The target was a CdiI immunity protein domain-containing protein from Acinetobacter, or possibly one domain of it. Its binding site was a patch of aromatic and aliphatic side chains, mostly on strands, bordered by several aspartates and a loop carrying methionine and lysine.

The target sequence: MYLMHIWTFKSMKEGESLFAYQIQKEFADILVSIFDQETLPLISDLSYVDYDLYSDRQLYQLINEFKKLIEIYTAFIDEISKIISFLEKAIECNEKILFDPFRESILGLNIFEFS

The starting design, a 64-residue minibinder: SMSQKEKFEKLLKALKEKDDKAVEEAAKETGSLTIAWAGVKRGAFTREEFEKEIEEVLREIEAQ

The two are predicted to dock like this:
């Protein structure tokens, strides 16, 4: 299961998920297989073995990278459009984006409900 | 079990030794800093910001 969270910090040690989006499995498998550091440097770092946290400053570039995928992965236009909308929501909230391959919080005390 | 102070001391030592594998393991042991470390790895936070936060936590613990 591969989730995106709009992630808020009170401090580096105090964070929580405000909203979550479950990425469609078939597309998540594509995302973590992409290795094109020149064109897609942010997406190329995504993996199933680590959290990947992106700042508000990086969200515009991340949206641009997902827009490039629309032209390549035309079967997933609807999924990519939902991901872009979720990224735009994070910008509106002035928050960060966390890619979460583990389903549960690292803190061990936060079990997120999907919405 | 390791105290909160000991966890942050271990993390700070790993940072100063520039042993990123040890940093990742120590950050997981705090529970709270694993996601912040993921941010450092991707450039969402600087290494200096992360180290400074840990030093502040240790100063707060020692002031108790």
């Amino acid at each position: 299961m591969y989730l995106m969270h709009i992630w808020t910090f009170k401090s580096m040690k105090e964070g929580e998920s405000l909203f979550a989006y479950q990425i469609q499995k078939e597309f998540a498998d594509i995302l973590v297989s992409i290795f094109d550091q020149e064109t897609l440097p942010l997406i190329s770092d995504l993996s199933y073995v680590d959290y990947d946290l992106y700042s508000d400053r990086q969200l515009y570039q991340l949206i641009n990278e997902f827009k490039k995928l629309i032209e390549i992965y035309t079967a997933f236009i609807d999924e990519i459009s939902k991901i872009i909308s979720f990224l735009e929501k994070a910008i509106e909230c002035n928050e960060k984006i966390l890619f979460d391959p583990f389903r549960e919080s690292i803190l061990g005390l936060n079990i997120f409900e999907f919405s | 079990s390791m105290s909160q102070k000991e966890k942050f001391e271990k993390l700070l030592k790993a940072l100063k030794e520039k042993d990123d594998k040890a940093v990742e393991e120590a950050a997981k042991e705090t529970g709270s800093l694993t996601i912040a470390w993921a941010g450092v790895k991707r450039g969402a936070f600087t290494r200096e910001e992360f180290e400074k936060e840990i030093e502040e936590v240790l100063r707060e613990i020692e002031a108790q």

At the outset, the binder's third helix set Ile35 against target Trp7, Phe9, Tyr51, Leu53 and Leu98, while binder Lys41 and Arg42 met the aspartates. Its fourth helix lay against target Met12 and Lys13.

Each trial changed the best design so far, called the parent. All structures, and every gain or loss in binding, were computed predictions that no measurement confirmed.

## Trial 1: Positions 42 and 53

R42Y+E53R scored far below the parent. Binder Arg42 had formed a salt bridge with target Asp52 and a hydrogen bond to the Asp45 backbone, while binder Glu53 rested on target Met12. The variant could not be placed reliably. Removing a positive charge from an acidic rim was a plausible cause, though neither substitution was tested alone.

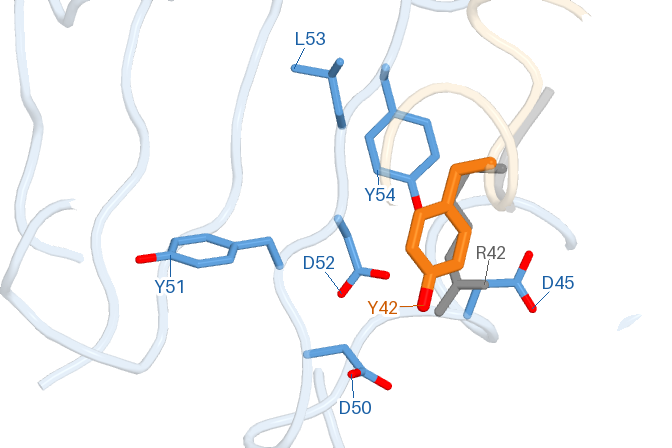
R42Y overlaid on the parent's pose near target Asp45, Asp52 and Tyr54, with the old side chain gray, the new one orange and target residues blue. Dashes in these pictures mark polar contacts in a single prediction; some don't hold up in repeat predictions, and the text doesn't count them.

## Trial 2: Positions 33 and 35

L33R+I35L also scored far below the parent. Binder Leu33 had covered target Met12 and Lys13, and Ile35 had filled the hydrophobic patch. No dependable binding geometry emerged. Arginine may have been unwelcome beside a lysine, or leucine's different branching may have fitted the patch poorly.

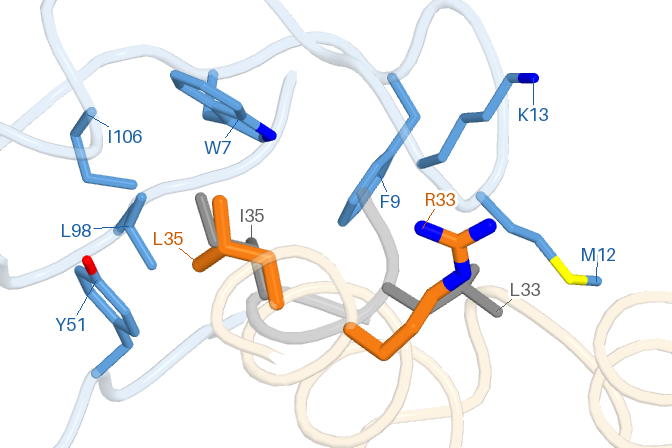
L33R+I35L with target Trp7, Phe9, Met12, Lys13 and Tyr51.

## Trial 3: Positions 32 and 41

With S32N+K41I, the design scored below the parent. Binder Ser32 had touched target Lys13, and binder Lys41 had paired with target Asp50. Isoleucine could not supply that salt bridge, but the variant's placement was too uncertain to establish a cause.

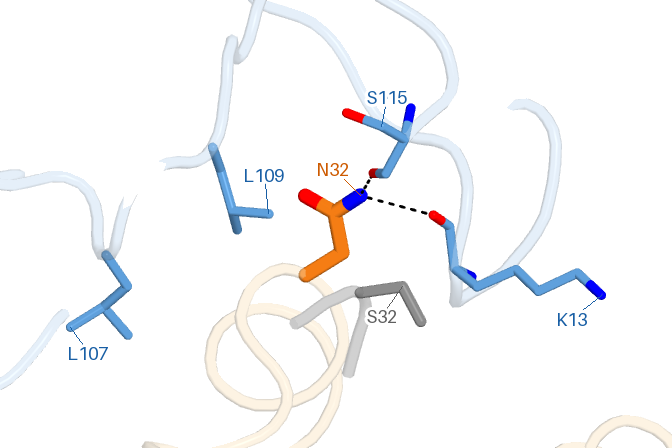
S32N with target Lys13, Leu107 and Leu109.

## Trial 4: Positions 43 and 49

G43L+E49Y scored far below the parent. Binder Gly43 had only grazed target Arg57 and Gln58, as had Glu49 target Met12, and the variant had no trustworthy pose, so contacts explained little. Glycine permits backbone angles that leucine resists, and the binder's loop may have needed them.

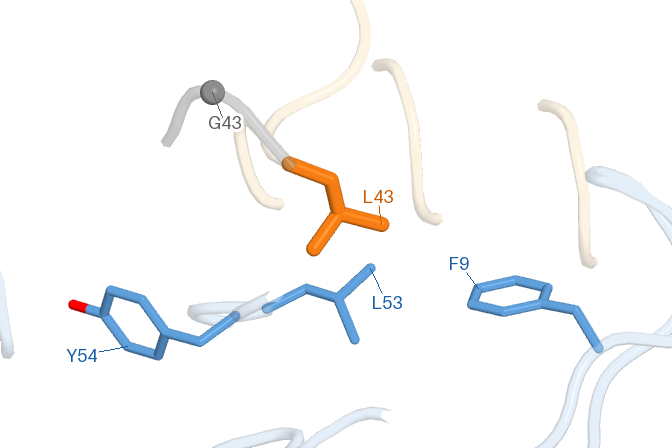
G43L overlaid on the parent's pose, with target Phe9, Leu53 and Tyr54.

## Trial 5: Positions 32 and 49

The pair S32R+E49P scored below the parent. How the variant sat on the target was unclear. An arginine replacing binder Ser32 could have repelled target Lys13, while proline, lacking a backbone amide hydrogen, could have disturbed the binder's fourth helix.

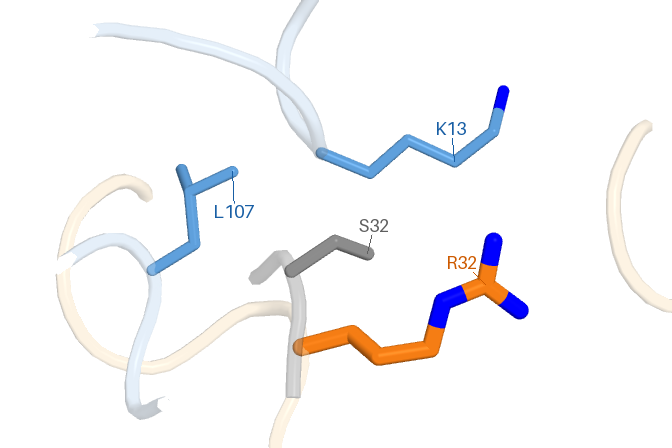
S32R with target Lys13 and Leu107.

## Trial 6: Positions 44 and 50

A44V+F50W likewise scored below the parent. Binder Ala44 had nestled against target Leu53, Tyr54 and Ser55, and binder Phe50 against target Met12. Both substitutions added bulk, which suggested crowding, although there was no reliable model of the complex to show it.

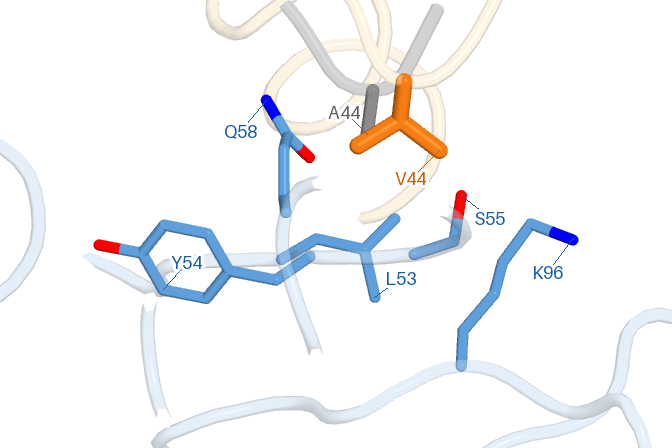
A44V with target Leu53, Tyr54 and Ser55.

## Trial 7: Positions 34 and 57

T34V+V57I scored above the parent, and both substitutions were carried forward. The partners stayed the same: target Tyr51 for binder Val34, and target Lys13 for binder Ile57. Valine exchanged a hydroxyl for a methyl beside an aromatic residue, and isoleucine offered an extra carbon to lysine's hydrocarbon stem. Either could have improved an existing nonpolar contact.

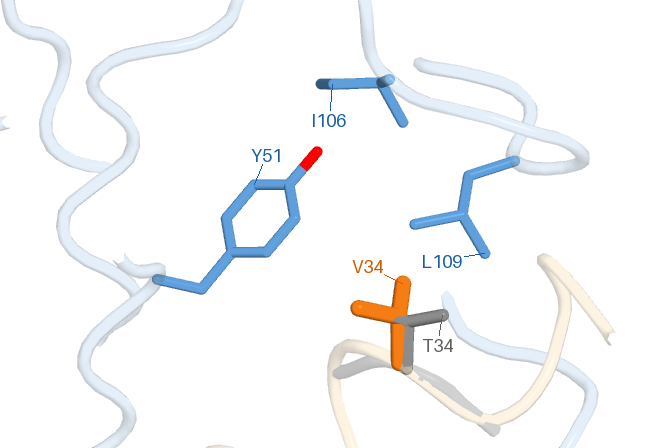
T34V with target Tyr51, Ile106 and Leu109.

## Trial 8: Positions 45 and 59

F45Y+R59K scored below the new parent. Binder Phe45 had reached target Phe9, Met12, Leu53 and Lys96, whereas tyrosine kept only Phe9 and Met12. Binder Ala44 also lost target Ser55. Since position 59 had no lasting contact in either form, the added hydroxyl in a largely nonpolar spot was the likelier cause.

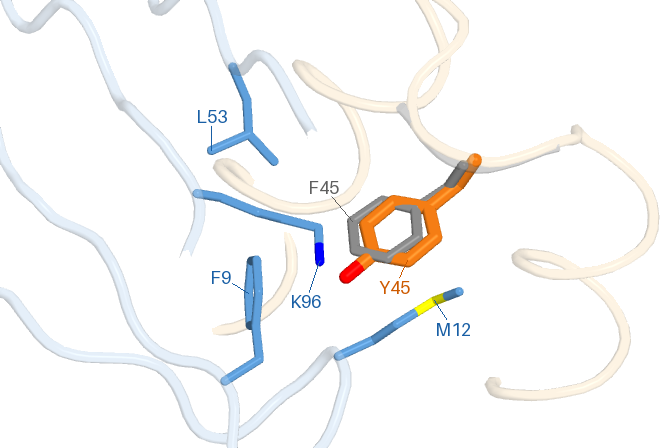
F45Y with target Phe9, Met12, Leu53 and Lys96.

## Trial 9: Position 32

S32Q scored about level with the parent and was not kept. Glutamine left target Lys13 and hydrogen-bonded to the Gly15 backbone. Meanwhile binder Ile35 lost target Leu53, Lys41 its salt bridge to target Asp50, and Arg42 its bond to the target Asp45 backbone. The gain and losses may have cancelled.

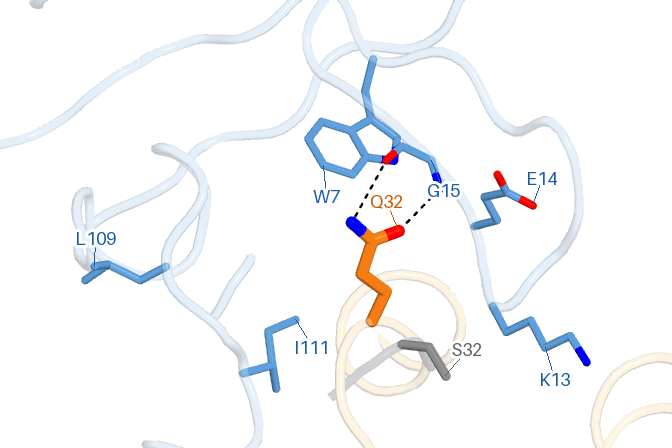
S32Q with target Lys13, Glu14 and Gly15.

## Trial 10: Positions 35 and 36

I35L+A36L scored far below the parent. Binder Ala36 had sat against target Met12, next to Ile35 on the hydrophobic patch, and leucine may have been too large there. No convincing complex was predicted. Both variants containing I35L had fared badly, but each carried another substitution, leaving its own effect unresolved.

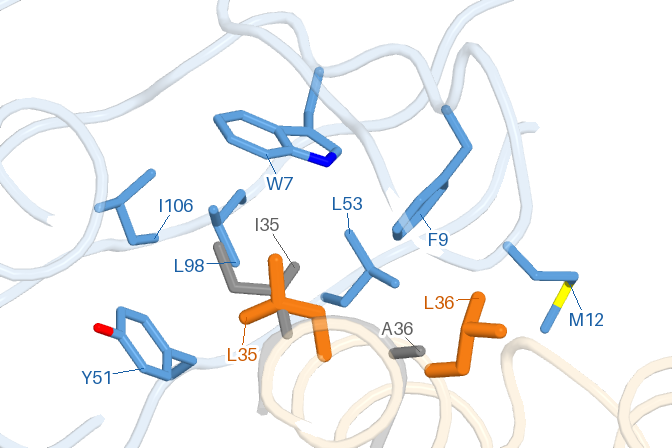
I35L+A36L with target Trp7, Phe9, Met12 and Leu98.

## Trial 11: Positions 24 and 35

E24S+I35A scored above the parent and replaced it. Binder Glu24 had held a negative charge close to target Asp50, and serine made a hydrogen bond there instead. Binder Ala35 retained target Trp7, Phe9 and Leu98 but gave up Tyr51 and Leu53.

The binder also shifted. Its Lys28 gained target Phe102, its Arg42 lost the Asp52 salt bridge and Asp45 backbone bond, and its Ala44 left target Ser55. Relief of charge repulsion plausibly outweighed the reduced packing, though the substitutions were not separated.

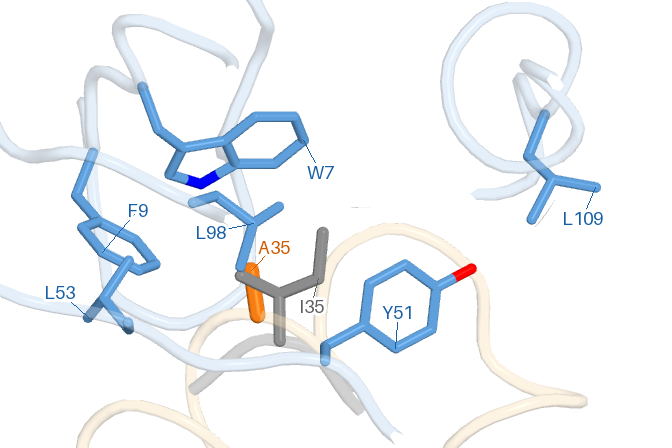
I35A with target Trp7, Phe9, Tyr51, Leu53 and Leu98.

## Trial 12: Position 32

On its own, S32E scored above the parent and was kept. The binder's serine had by now only brushed target Lys13, and glutamate made similarly faint contact with Met12 and Lys13. Longer-range attraction to the lysine was possible, but the contacts did not explain the gain.

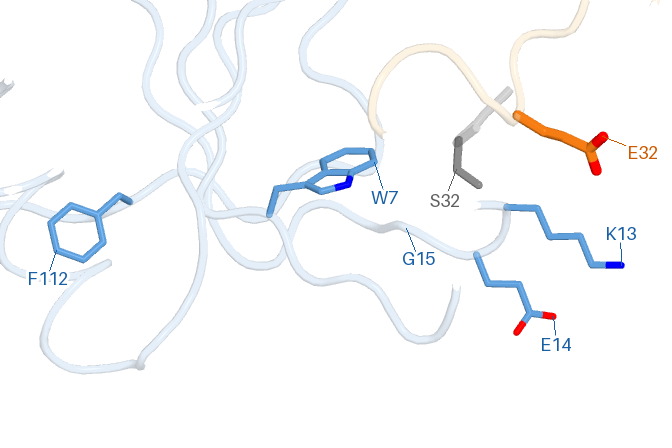
S32E with target Trp7, Lys13, Glu14 and Gly15.

## Trial 13: Position 32

E32P scored about the same as the parent, so glutamate stayed. Proline settled against target Trp7, Gly15 and Leu109, while binder Lys41 lost its salt bridge to target Asp50. New packing may have offset lost electrostatic attraction, and a negative charge was evidently not essential here.

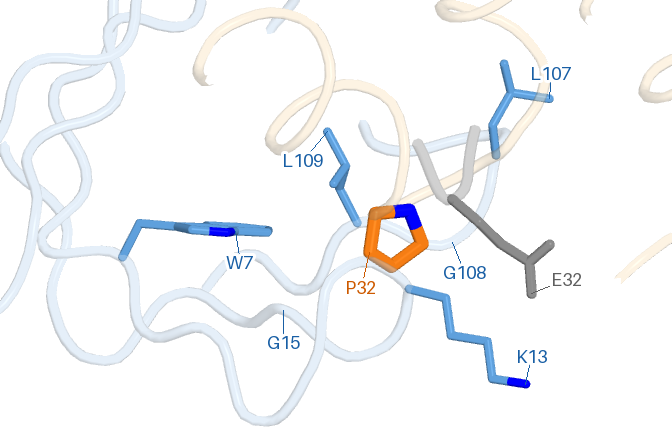
E32P with target Trp7, Gly15 and Leu109.

## Trial 14: Positions 38 and 44

The design with A38F+A44Q scored far below the parent. Binder Ala38 had fitted against target Tyr51, Asp52 and Leu53, while Ala44 only skimmed target Leu53 and Ser55. The variant found no well-defined position. Most plausibly, a phenyl ring could not fit where a methyl had, although glutamine may have contributed.

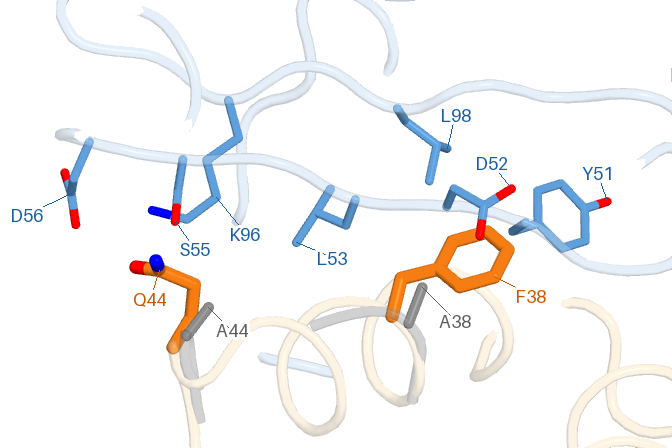
A38F+A44Q overlaid on the parent's pose, with target Tyr51, Asp52, Leu53 and Ser55.

## Trial 15: Positions 39 and 42

G39A+R42K scored far below the parent. Binder Ala39 gained packing on target Phe9 and Leu53. Binder Lys42 kept target Tyr54, but moved the salt bridge from Asp45 to Asp52 and lacked the backbone hydrogen bond to Gln58. Binder Ala38 and Phe50 lost target Asp52 and Met12, respectively. The new methyl may have wedged the helix outward, or lysine may have been a poor stand-in for arginine's broad guanidinium group.

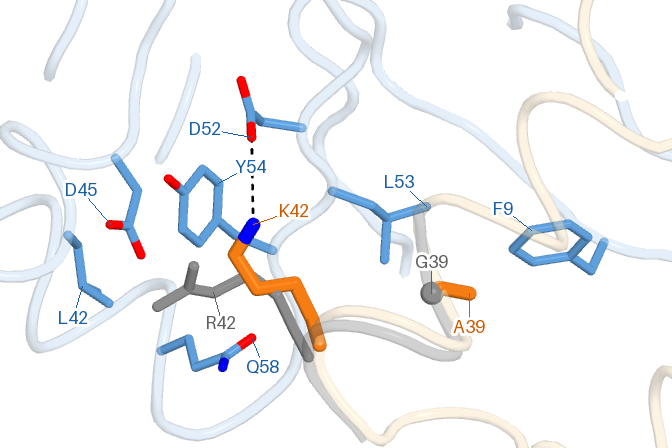
G39A+R42K with target Phe9, Asp45, Asp52, Leu53 and Tyr54.

## Trial 16: Positions 35 and 53

A35I+E53T scored above the parent, and both were kept. The binder's restored Ile35 regained target Tyr51, while Thr53 stayed on target Met12 as glutamate had. Binder Arg42 added a hydrogen bond to target Tyr54, although binder Lys28, Leu33 and Ala38 lost target Phe102, Met12 and Asp52, respectively. Refilling the hydrophobic patch was a reasonable explanation, but threonine's share could not be separated.

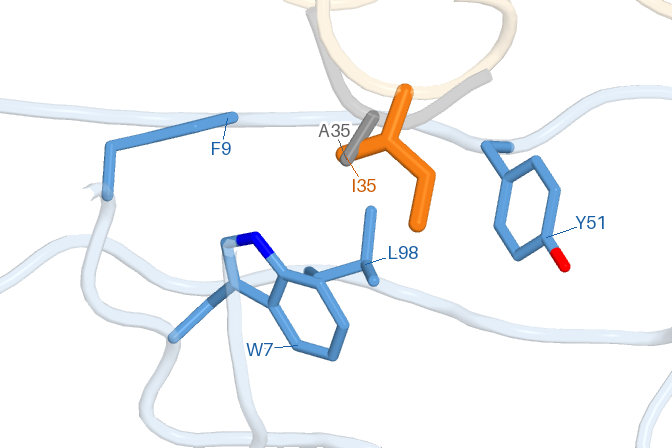
A35I with target Trp7, Phe9, Tyr51 and Leu98.

## What the predictions favored

The design from trial 16 was the best of the series, scoring far above the start with a confidently predicted interface. It carried E24S+S32E+T34V+E53T+V57I.

Its sequence: SMSQKEKFEKLLKALKEKDDKAVSEAAKETGELVIAWAGVKRGAFTREEFEKTIEEILREIEAQ

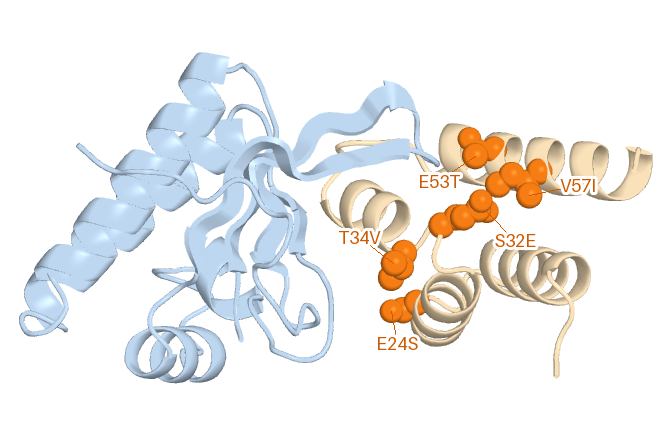
The whole final complex, with the target pale blue, the binder pale orange and side chains that differ from the start as orange spheres.

The predictions favored a nonpolar center, with binder Ile35 on target Trp7, Phe9, Tyr51 and Leu98, binder Val34 and Ala38 on Tyr51, and binder Phe45 spanning Phe9 and Met12. Binder Ala36, Phe50 and Thr53 also surrounded target Met12, while binder Leu33 and Ile57 lay against target Lys13, whose charge was met by binder Glu60. At nearby position 32, glutamate and proline did about equally well.

Along the acidic rim, the predictions favored hydrogen-bond donors and positive charges: binder Ser24 and Lys28 at target Asp50, and binder Arg42 at target Asp45, Tyr54 and Gln58.

The cautions came from paired substitutions and so remained inferences. They argued against an acid beside target Asp50, arginine beside target Lys13, a hydroxyl on binder Phe45, leucine at 35, proline in the fourth helix and any replacement tried for Arg42. Most consistently, every variant that enlarged a small binder residue at 36, 38, 39, 43 or 44 scored below its parent.